The surface at issue is mostly helical and mostly greasy. Methionines, phenylalanines and threonines make up much of it, with an arginine, an aspartate and lysines among them, and nearby loops and one strand complete the site. It belongs to the large ribosomal subunit protein uL22 from a candidate division TA06 bacterium, possibly a single domain of it. The binder is a nanobody of 113 residues. Every structure and every shift in binding described here is a computer prediction; none has been tested at the bench.

Target, uL22: MVTMSEKRTAKAMTKNAKLSAKKGKRIASMIRGMDAFTAINTLKFMKNAGSEYIRKTIESAVSNLSNLNDGHETDLKNVIVKDLIVQQGPTIKRLRPGPMGRASIIRKRKGHIKVTVEEIIEGG
Starting nanobody: QVQLQESGGGLVQPGGSLRLSCAASGTDSKLKNNGWYRQAPGKERELVASILSEEFTPYAESVEGRFTISRDNVKNTLYLQMNSLKPEDTAMYYCRDFKYNSWGQGTQVTVSS

In silico complex, binder last:
Amino acid sequence: MVTMSEKRTAKAMTKNAKLSAKKGKRIASMIRGMDAFTAINTLKFMKNAGSEYIRKTIESAVSNLSNLNDGHETDLKNVIVKDLIVQQGPTIKRLRPGPMGRASIIRKRKGHIKVTVEEIIEGG
Amino acid sequence: QVQLQESGGGLVQPGGSLRLSCAASGTDSKLKNNGWYRQAPGKERELVASILSEEFTPYAESVEGRFTISRDNVKNTLYLQMNSLKPEDTAMYYCRDFKYNSWGQGTQVTVSS
């Protein structure tokens, strides 16, 4: 059943995160829908760089939500990760010095992380 | 909606083991993404373990290697196997369903000699 409660949302984005889109999308599907407190802690427990970027993006979205609430502290347990999207970003090319004076092109895959958080109103 | 009921807590000596259970019931009792939390007296509730899939079960550093979260999808029951228990593990333990933001009533775990 859809509730008619009032909800506030905020967004944040991290561009060019050092995170493959495939891995990021799997993490996103598992985190989407969690409260922000659990999501942030779960991502910390994963102990990898990709989850770190997602965690920081969620924290940024929560900070933006606090700014909408006139700077008042937002209880992470009352905030839900409404949407979490990871998209493939540009491939960054770098020259890698090789043995015997040769160079090769290294492709650094990046991802974009987009987070929408929503304040939960008690009672539902 | 889902209703959760924890069981399996009790008094145990250091180094002992307990297995907590969290039975799900209600109109949509199918468990998907769940977690175990604990709250020691005078402290804030903290996340202990999450289960996001059968292959993806992150743990807090303080319990990693000692605790195992699992789920029985046929019985709609979440478990927390707690081994090598320490006095620091003394707390009220709660299960939670992330889809419905539902909590159980908690089960007390006390680790003392």

Numbering runs sequentially along each chain as shown, not by an antibody scheme. In the starting model, CDR2 covers the greasy part of the site: L52 packs against the target's M30, M34 and T42, F56 against M30 and M46, and P58 against F45 and M46. S50 hydrogen-bonds to T42, and E55 forms a salt bridge with R26. From CDR1, N33 hydrogen-bonds to the backbone of M30. In CDR3, R96 pairs with D35 and F98 packs on M34 and T38. Framework residues Y37, L47 and A60 add contacts with the helix, while E61 and E64 both pair with K47. This design is the first template.

The first substitution is F56S, in CDR2. The template's F56 packs on the target's M30 and M46. Computed binding is essentially unchanged, and the template stays. S56 keeps only a faint contact with M46, and two contacts elsewhere disappear: L47 on T38, and the E55 salt bridge with R26. A small polar side chain cannot replace the ring's greasy contact, yet the prediction shows no net cost, which the contacts do not explain.

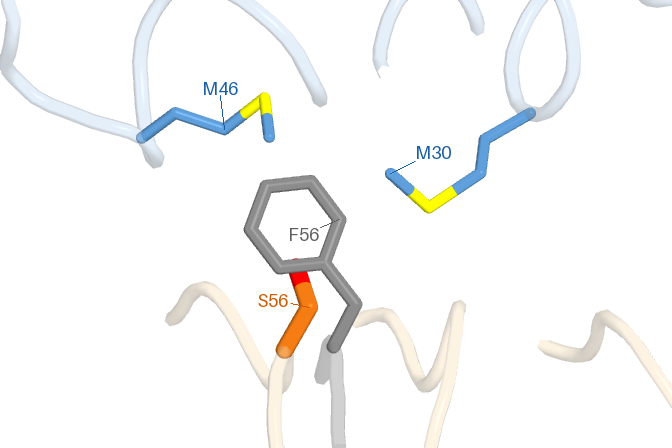
Close-up of F56S, with the old side chain in gray, the new one in orange and the target's M30 and M46 in blue. Throughout, dashed lines are the polar contacts of just the one model drawn; the text follows the consensus of the predictions, so the two can differ.

Next comes S50R, also in CDR2, where the template's S50 hydrogen-bonds to the target's T42. The mutant is predicted to bind more weakly, so the template is kept. The model does not settle on a reliable placement for the mutant, so no new contacts can be read for R50. The likely problem is bulk and charge, since arginine is far larger than serine.

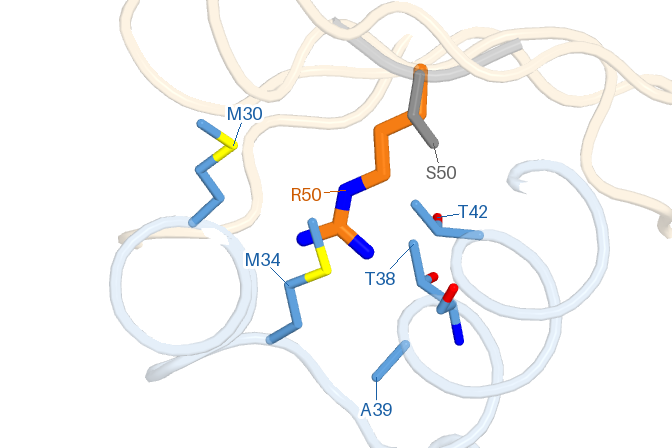
S50R laid onto the earlier design's pose, with the target's M30, M34, T38, A39 and T42.

P58R changes the far end of CDR2, where the template's P58 packs on F45 and M46 of the target. Predicted affinity is lower, and the template stands. Again the pose is too uncertain to show what R58 touches. A plausible reason is that a charged side chain suits this greasy patch poorly, with the target's own positive K47 close by.

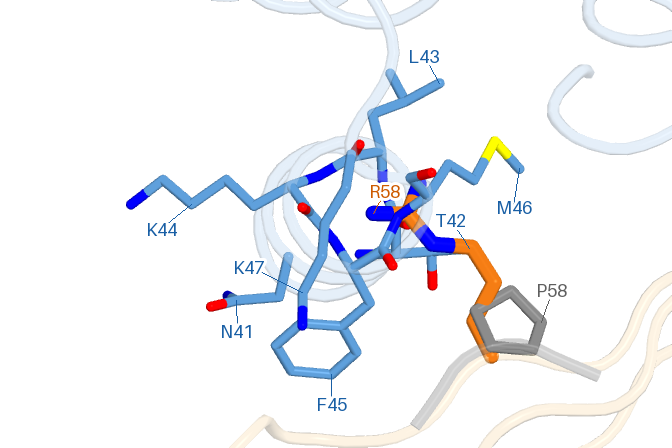
P58R laid onto the earlier design's pose, with the target's N41, T42, L43, K44, F45, M46 and K47.

Position 52 is tested next, beginning with L52F. In the template, L52 packs on the target's M30, M34 and T42. The substitution keeps the side chain greasy but makes it a flat ring. The modelled interface deteriorates, and the template does not change. No dependable contacts emerge for F52. Shape is the probable issue, because a ring does not fill space the way leucine does.

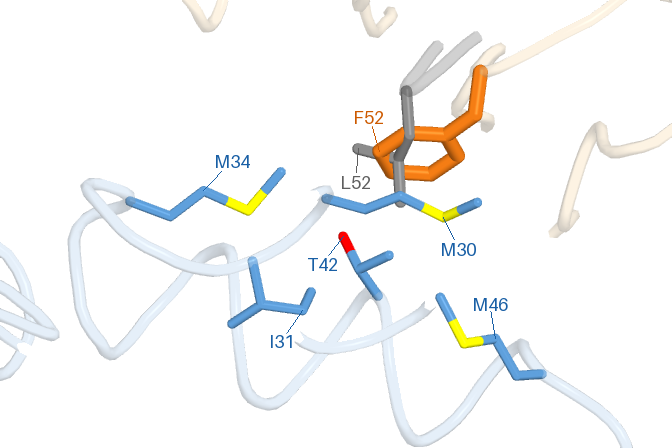
Close-up of L52F with the target's M30, I31, M34, T42 and M46.

L52Y replaces the same leucine, with its contacts to M30, M34 and T42, by a ring that carries a hydroxyl. Computed binding goes down, and L52 is retained. The mutant's position on the target is not predicted with confidence, so Y52 cannot be assigned contacts. The ring's different shape may again be at fault; whether the hydroxyl adds to the loss cannot be told.

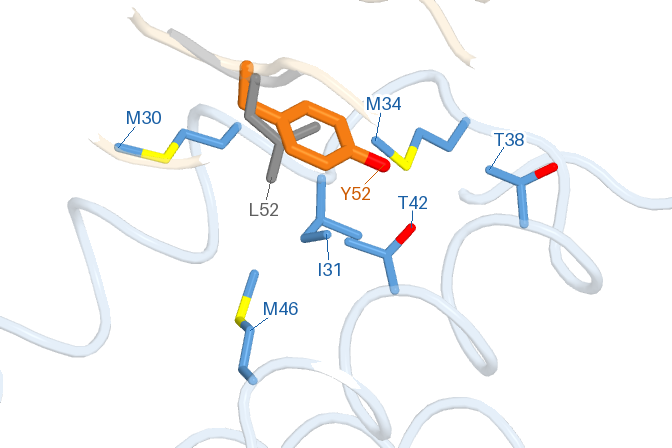
L52Y laid onto the earlier design's pose, with the target's M30, I31, M34, T38, T42 and M46.

L52W puts the largest natural side chain where L52 meets M30, M34 and T42. The result is a predicted loss, and the template carries on unaltered. W52 has no trustworthy placement. Its double ring is much bulkier than leucine and probably fits poorly among the side chains that leucine contacts.

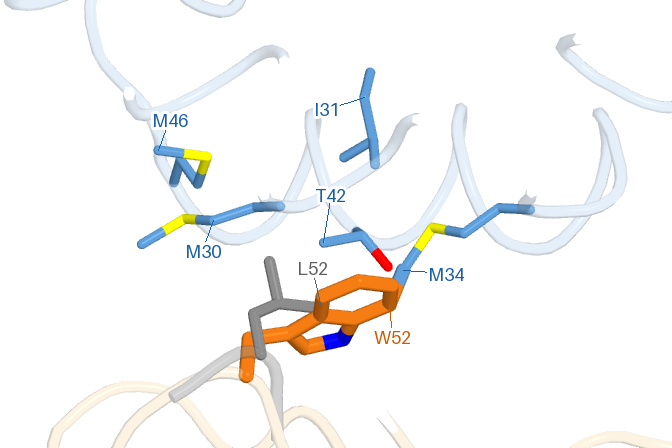
Close-up of L52W with the target's M30, I31, M34, T42 and M46.

L52I is the gentlest change at this position: isoleucine has the same atoms as leucine, branched at a different point, and it faces the same M30, M34 and T42. This mutant too is predicted to bind more weakly, and the template keeps its leucine. The pose is not firm enough to list contacts for I52. Size and greasiness are matched here, so the likeliest cause is the shape of the side chain.

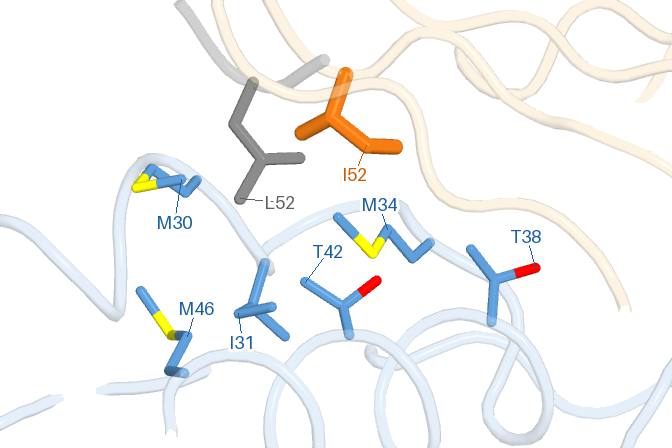
Close-up of L52I with the target's M30, I31, M34, T38, T42 and M46.

Attention moves to CDR1 with N33D. The template's N33 hydrogen-bonds to the backbone of the target's M30, and aspartate is nearly the same size but negatively charged. Predicted affinity falls, and the template remains N33. No clear pose is available to show what D33 does. With size almost constant, the added negative charge is the natural suspect.

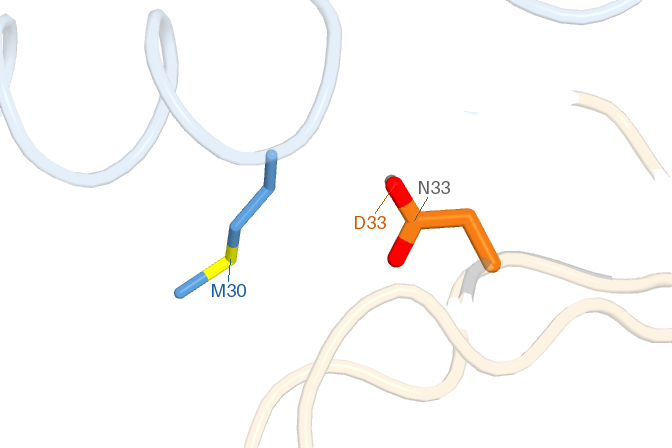
N33D laid onto the earlier design's pose, with the target's M30.

R96M alters CDR3. The template's R96 packs on the target's D35, forms a salt bridge with it and hydrogen-bonds to T38. The modelled interface becomes worse, and the template is not replaced. M96 cannot be placed reliably. Methionine is uncharged, so it cannot pair with D35, and that lost charge pairing probably accounts for much of the drop.

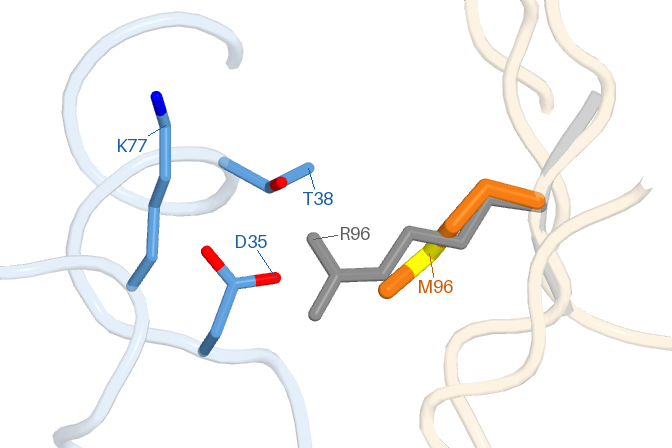
R96M laid onto the earlier design's pose, with the target's D35, T38 and K77.

E55Q, in CDR2, removes a charge while nearly preserving size. The template's E55 makes a salt bridge with the target's R26. Computed binding decreases, and E55 stays in the template. The prediction leaves the contacts of Q55 unresolved. Losing the negative charge opposite R26 is a reasonable explanation, though a tentative one: F56S also loses this salt bridge, without a predicted penalty.

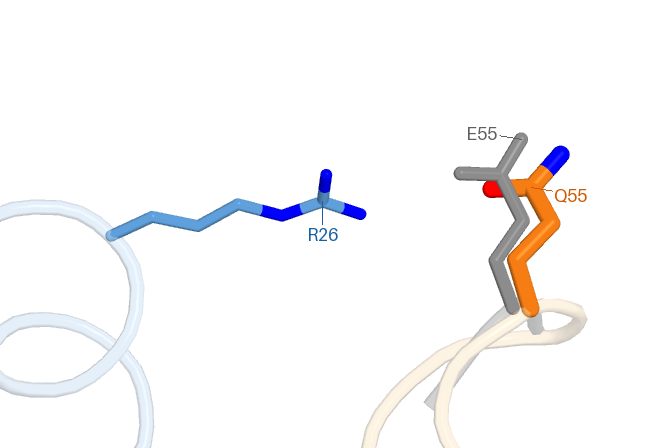
Close-up of E55Q with the target's R26.

S50T returns to the position where the template's S50 hydrogen-bonds to T42. Threonine keeps the hydroxyl and adds a methyl group. This mutant is predicted to bind more tightly, and it becomes the new template. The contacts do not obviously account for that: T50 only grazes T38 and T42, the hydrogen bond is gone, and L52 no longer packs on T42. The small extra greasy surface may help.

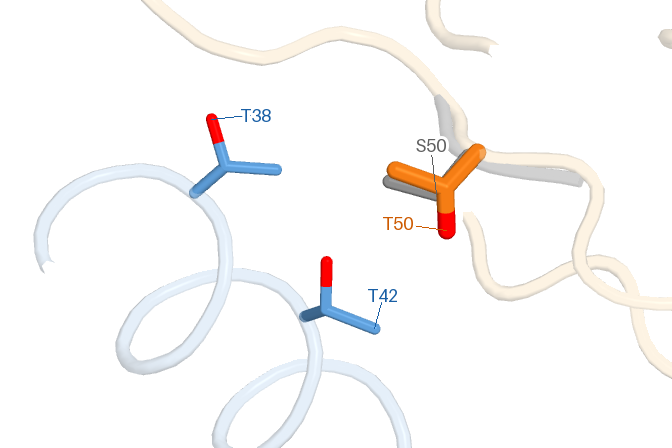
Close-up of S50T with the target's T38 and T42.

On the T50 template, S53I changes another CDR2 residue. S53 makes only a slight contact with the target's R26. The outcome is a predicted loss, so the T50 template holds. I53 does gain packing on M30, but this does not translate into better computed binding. One possible reason is that a greasy side chain is less at ease than serine near the charged R26.

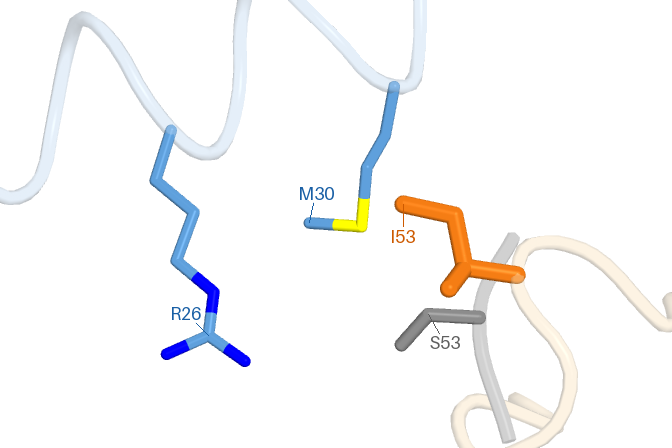
Close-up of S53I with the target's R26 and M30.

F98Q exchanges a CDR3 ring for a polar side chain. In the template, F98 packs on the target's M34 and T38. Computed binding goes up, and the design with T50 and Q98 is now the template. Q98 still packs on M34 and adds a hydrogen bond to D35. Elsewhere, T50 now hydrogen-bonds to T42, L52 packs on T42 again, and R96 gives up its bond to T38 while gaining one to the backbone of K77. Glutamine's polarity, which lets it bond to D35, likely contributes.

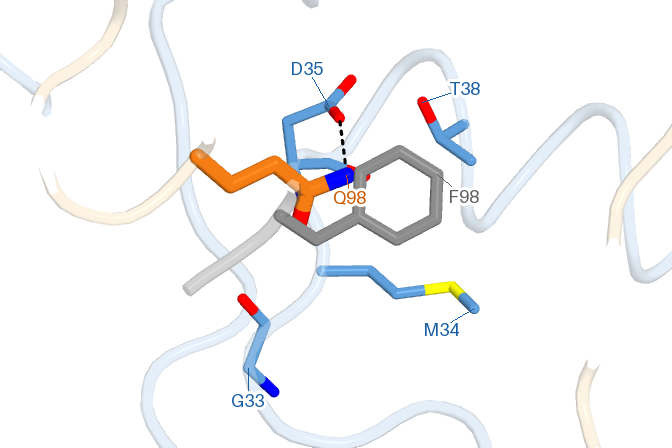
F98Q with the old binder laid onto the new pose, and the target's G33, M34, D35 and T38.

N34S, in CDR1, shortens a side chain that lightly touches the target's M34 in the template. The mutant has lower predicted affinity, and N34 is kept. S34 holds no steady contact with the target, although neighboring N33 now packs on M34. Serine's smaller size probably explains the lost touch, but so slight a contact hardly explains the whole result.

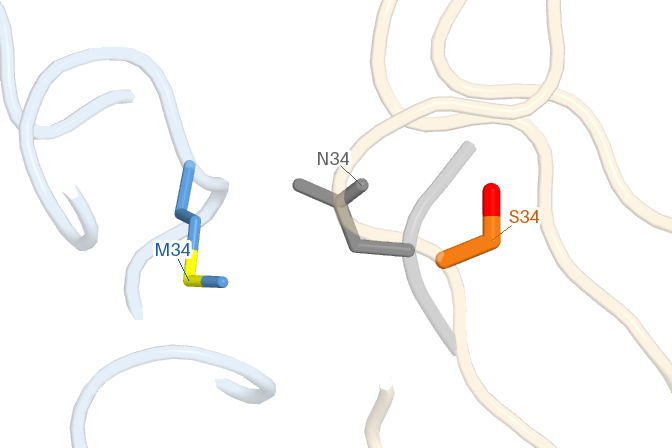
Close-up of N34S with the target's M34.

N101H sits late in CDR3. The template's N101 hydrogen-bonds to the target's N78 and packs on I120 and E122. The modelled interface improves, and H101 joins T50 and Q98 in the template. H101 hydrogen-bonds to the backbone of G33 and packs on I80 and I120. N33 regains its bond to the backbone of M30, while R96 stops packing on K77. Histidine's ring, both polar and able to pack on greasy side chains, plausibly suits this mixed spot.

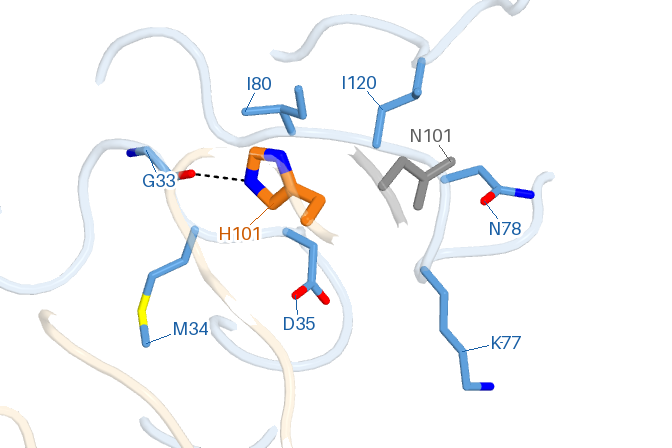
Close-up of N101H with the target's G33, M34, D35, K77, N78, I80 and I120.

N33R revisits CDR1 on this newest template, where N33 hydrogen-bonds to the backbone of M30. Predicted affinity is about level, so the template keeps N33. R33 bonds to the backbone of both M30 and R32 and packs on M30, but H101 loses its bond to the backbone of G33. The longer side chain's added reach may simply be offset by that loss.

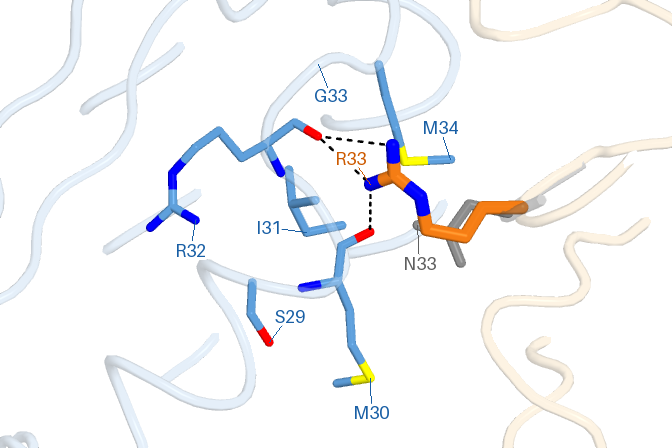
Close-up of N33R with the target's S29, M30, I31, R32, G33 and M34.

The best design overall is therefore the template carrying S50T, F98Q and N101H, with a large predicted gain in binding over the starting nanobody.

Final nanobody: QVQLQESGGGLVQPGGSLRLSCAASGTDSKLKNNGWYRQAPGKERELVATILSEEFTPYAESVEGRFTISRDNVKNTLYLQMNSLKPEDTAMYYCRDQKYHSWGQGTQVTVSS

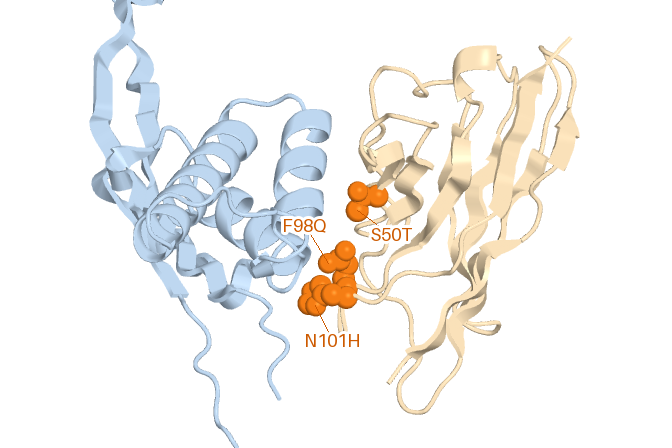
The whole final complex, with the target in pale blue, the binder in pale orange and the side chains that differ from the start as orange spheres.

What this target appears to want is a snug greasy center with well-placed polar partners around it. The predictions favor leucine at 52, against M30, M34 and T42; three aromatic residues and even isoleucine do worse there, so greasiness alone is not enough. At 50 they favor a small hydroxyl side chain, threonine over serine, and disfavor arginine. Proline at 58 is preferred to arginine beside F45 and M46. Position 56 looks more forgiving, since serine costs nothing in the model.

In CDR3, the predictions favor a positive charge at 96 to meet D35, a polar glutamine over phenylalanine at 98, and histidine over asparagine at 101, near G33, I80 and I120. In CDR1, position 33 tolerates asparagine or arginine but not aspartate, and asparagine at 34 is preferred to serine. Glutamate at 55 is favored over glutamine, though its pairing with R26 is not a settled explanation. At 53, serine is favored over isoleucine, a reminder that an added greasy contact need not improve predicted binding.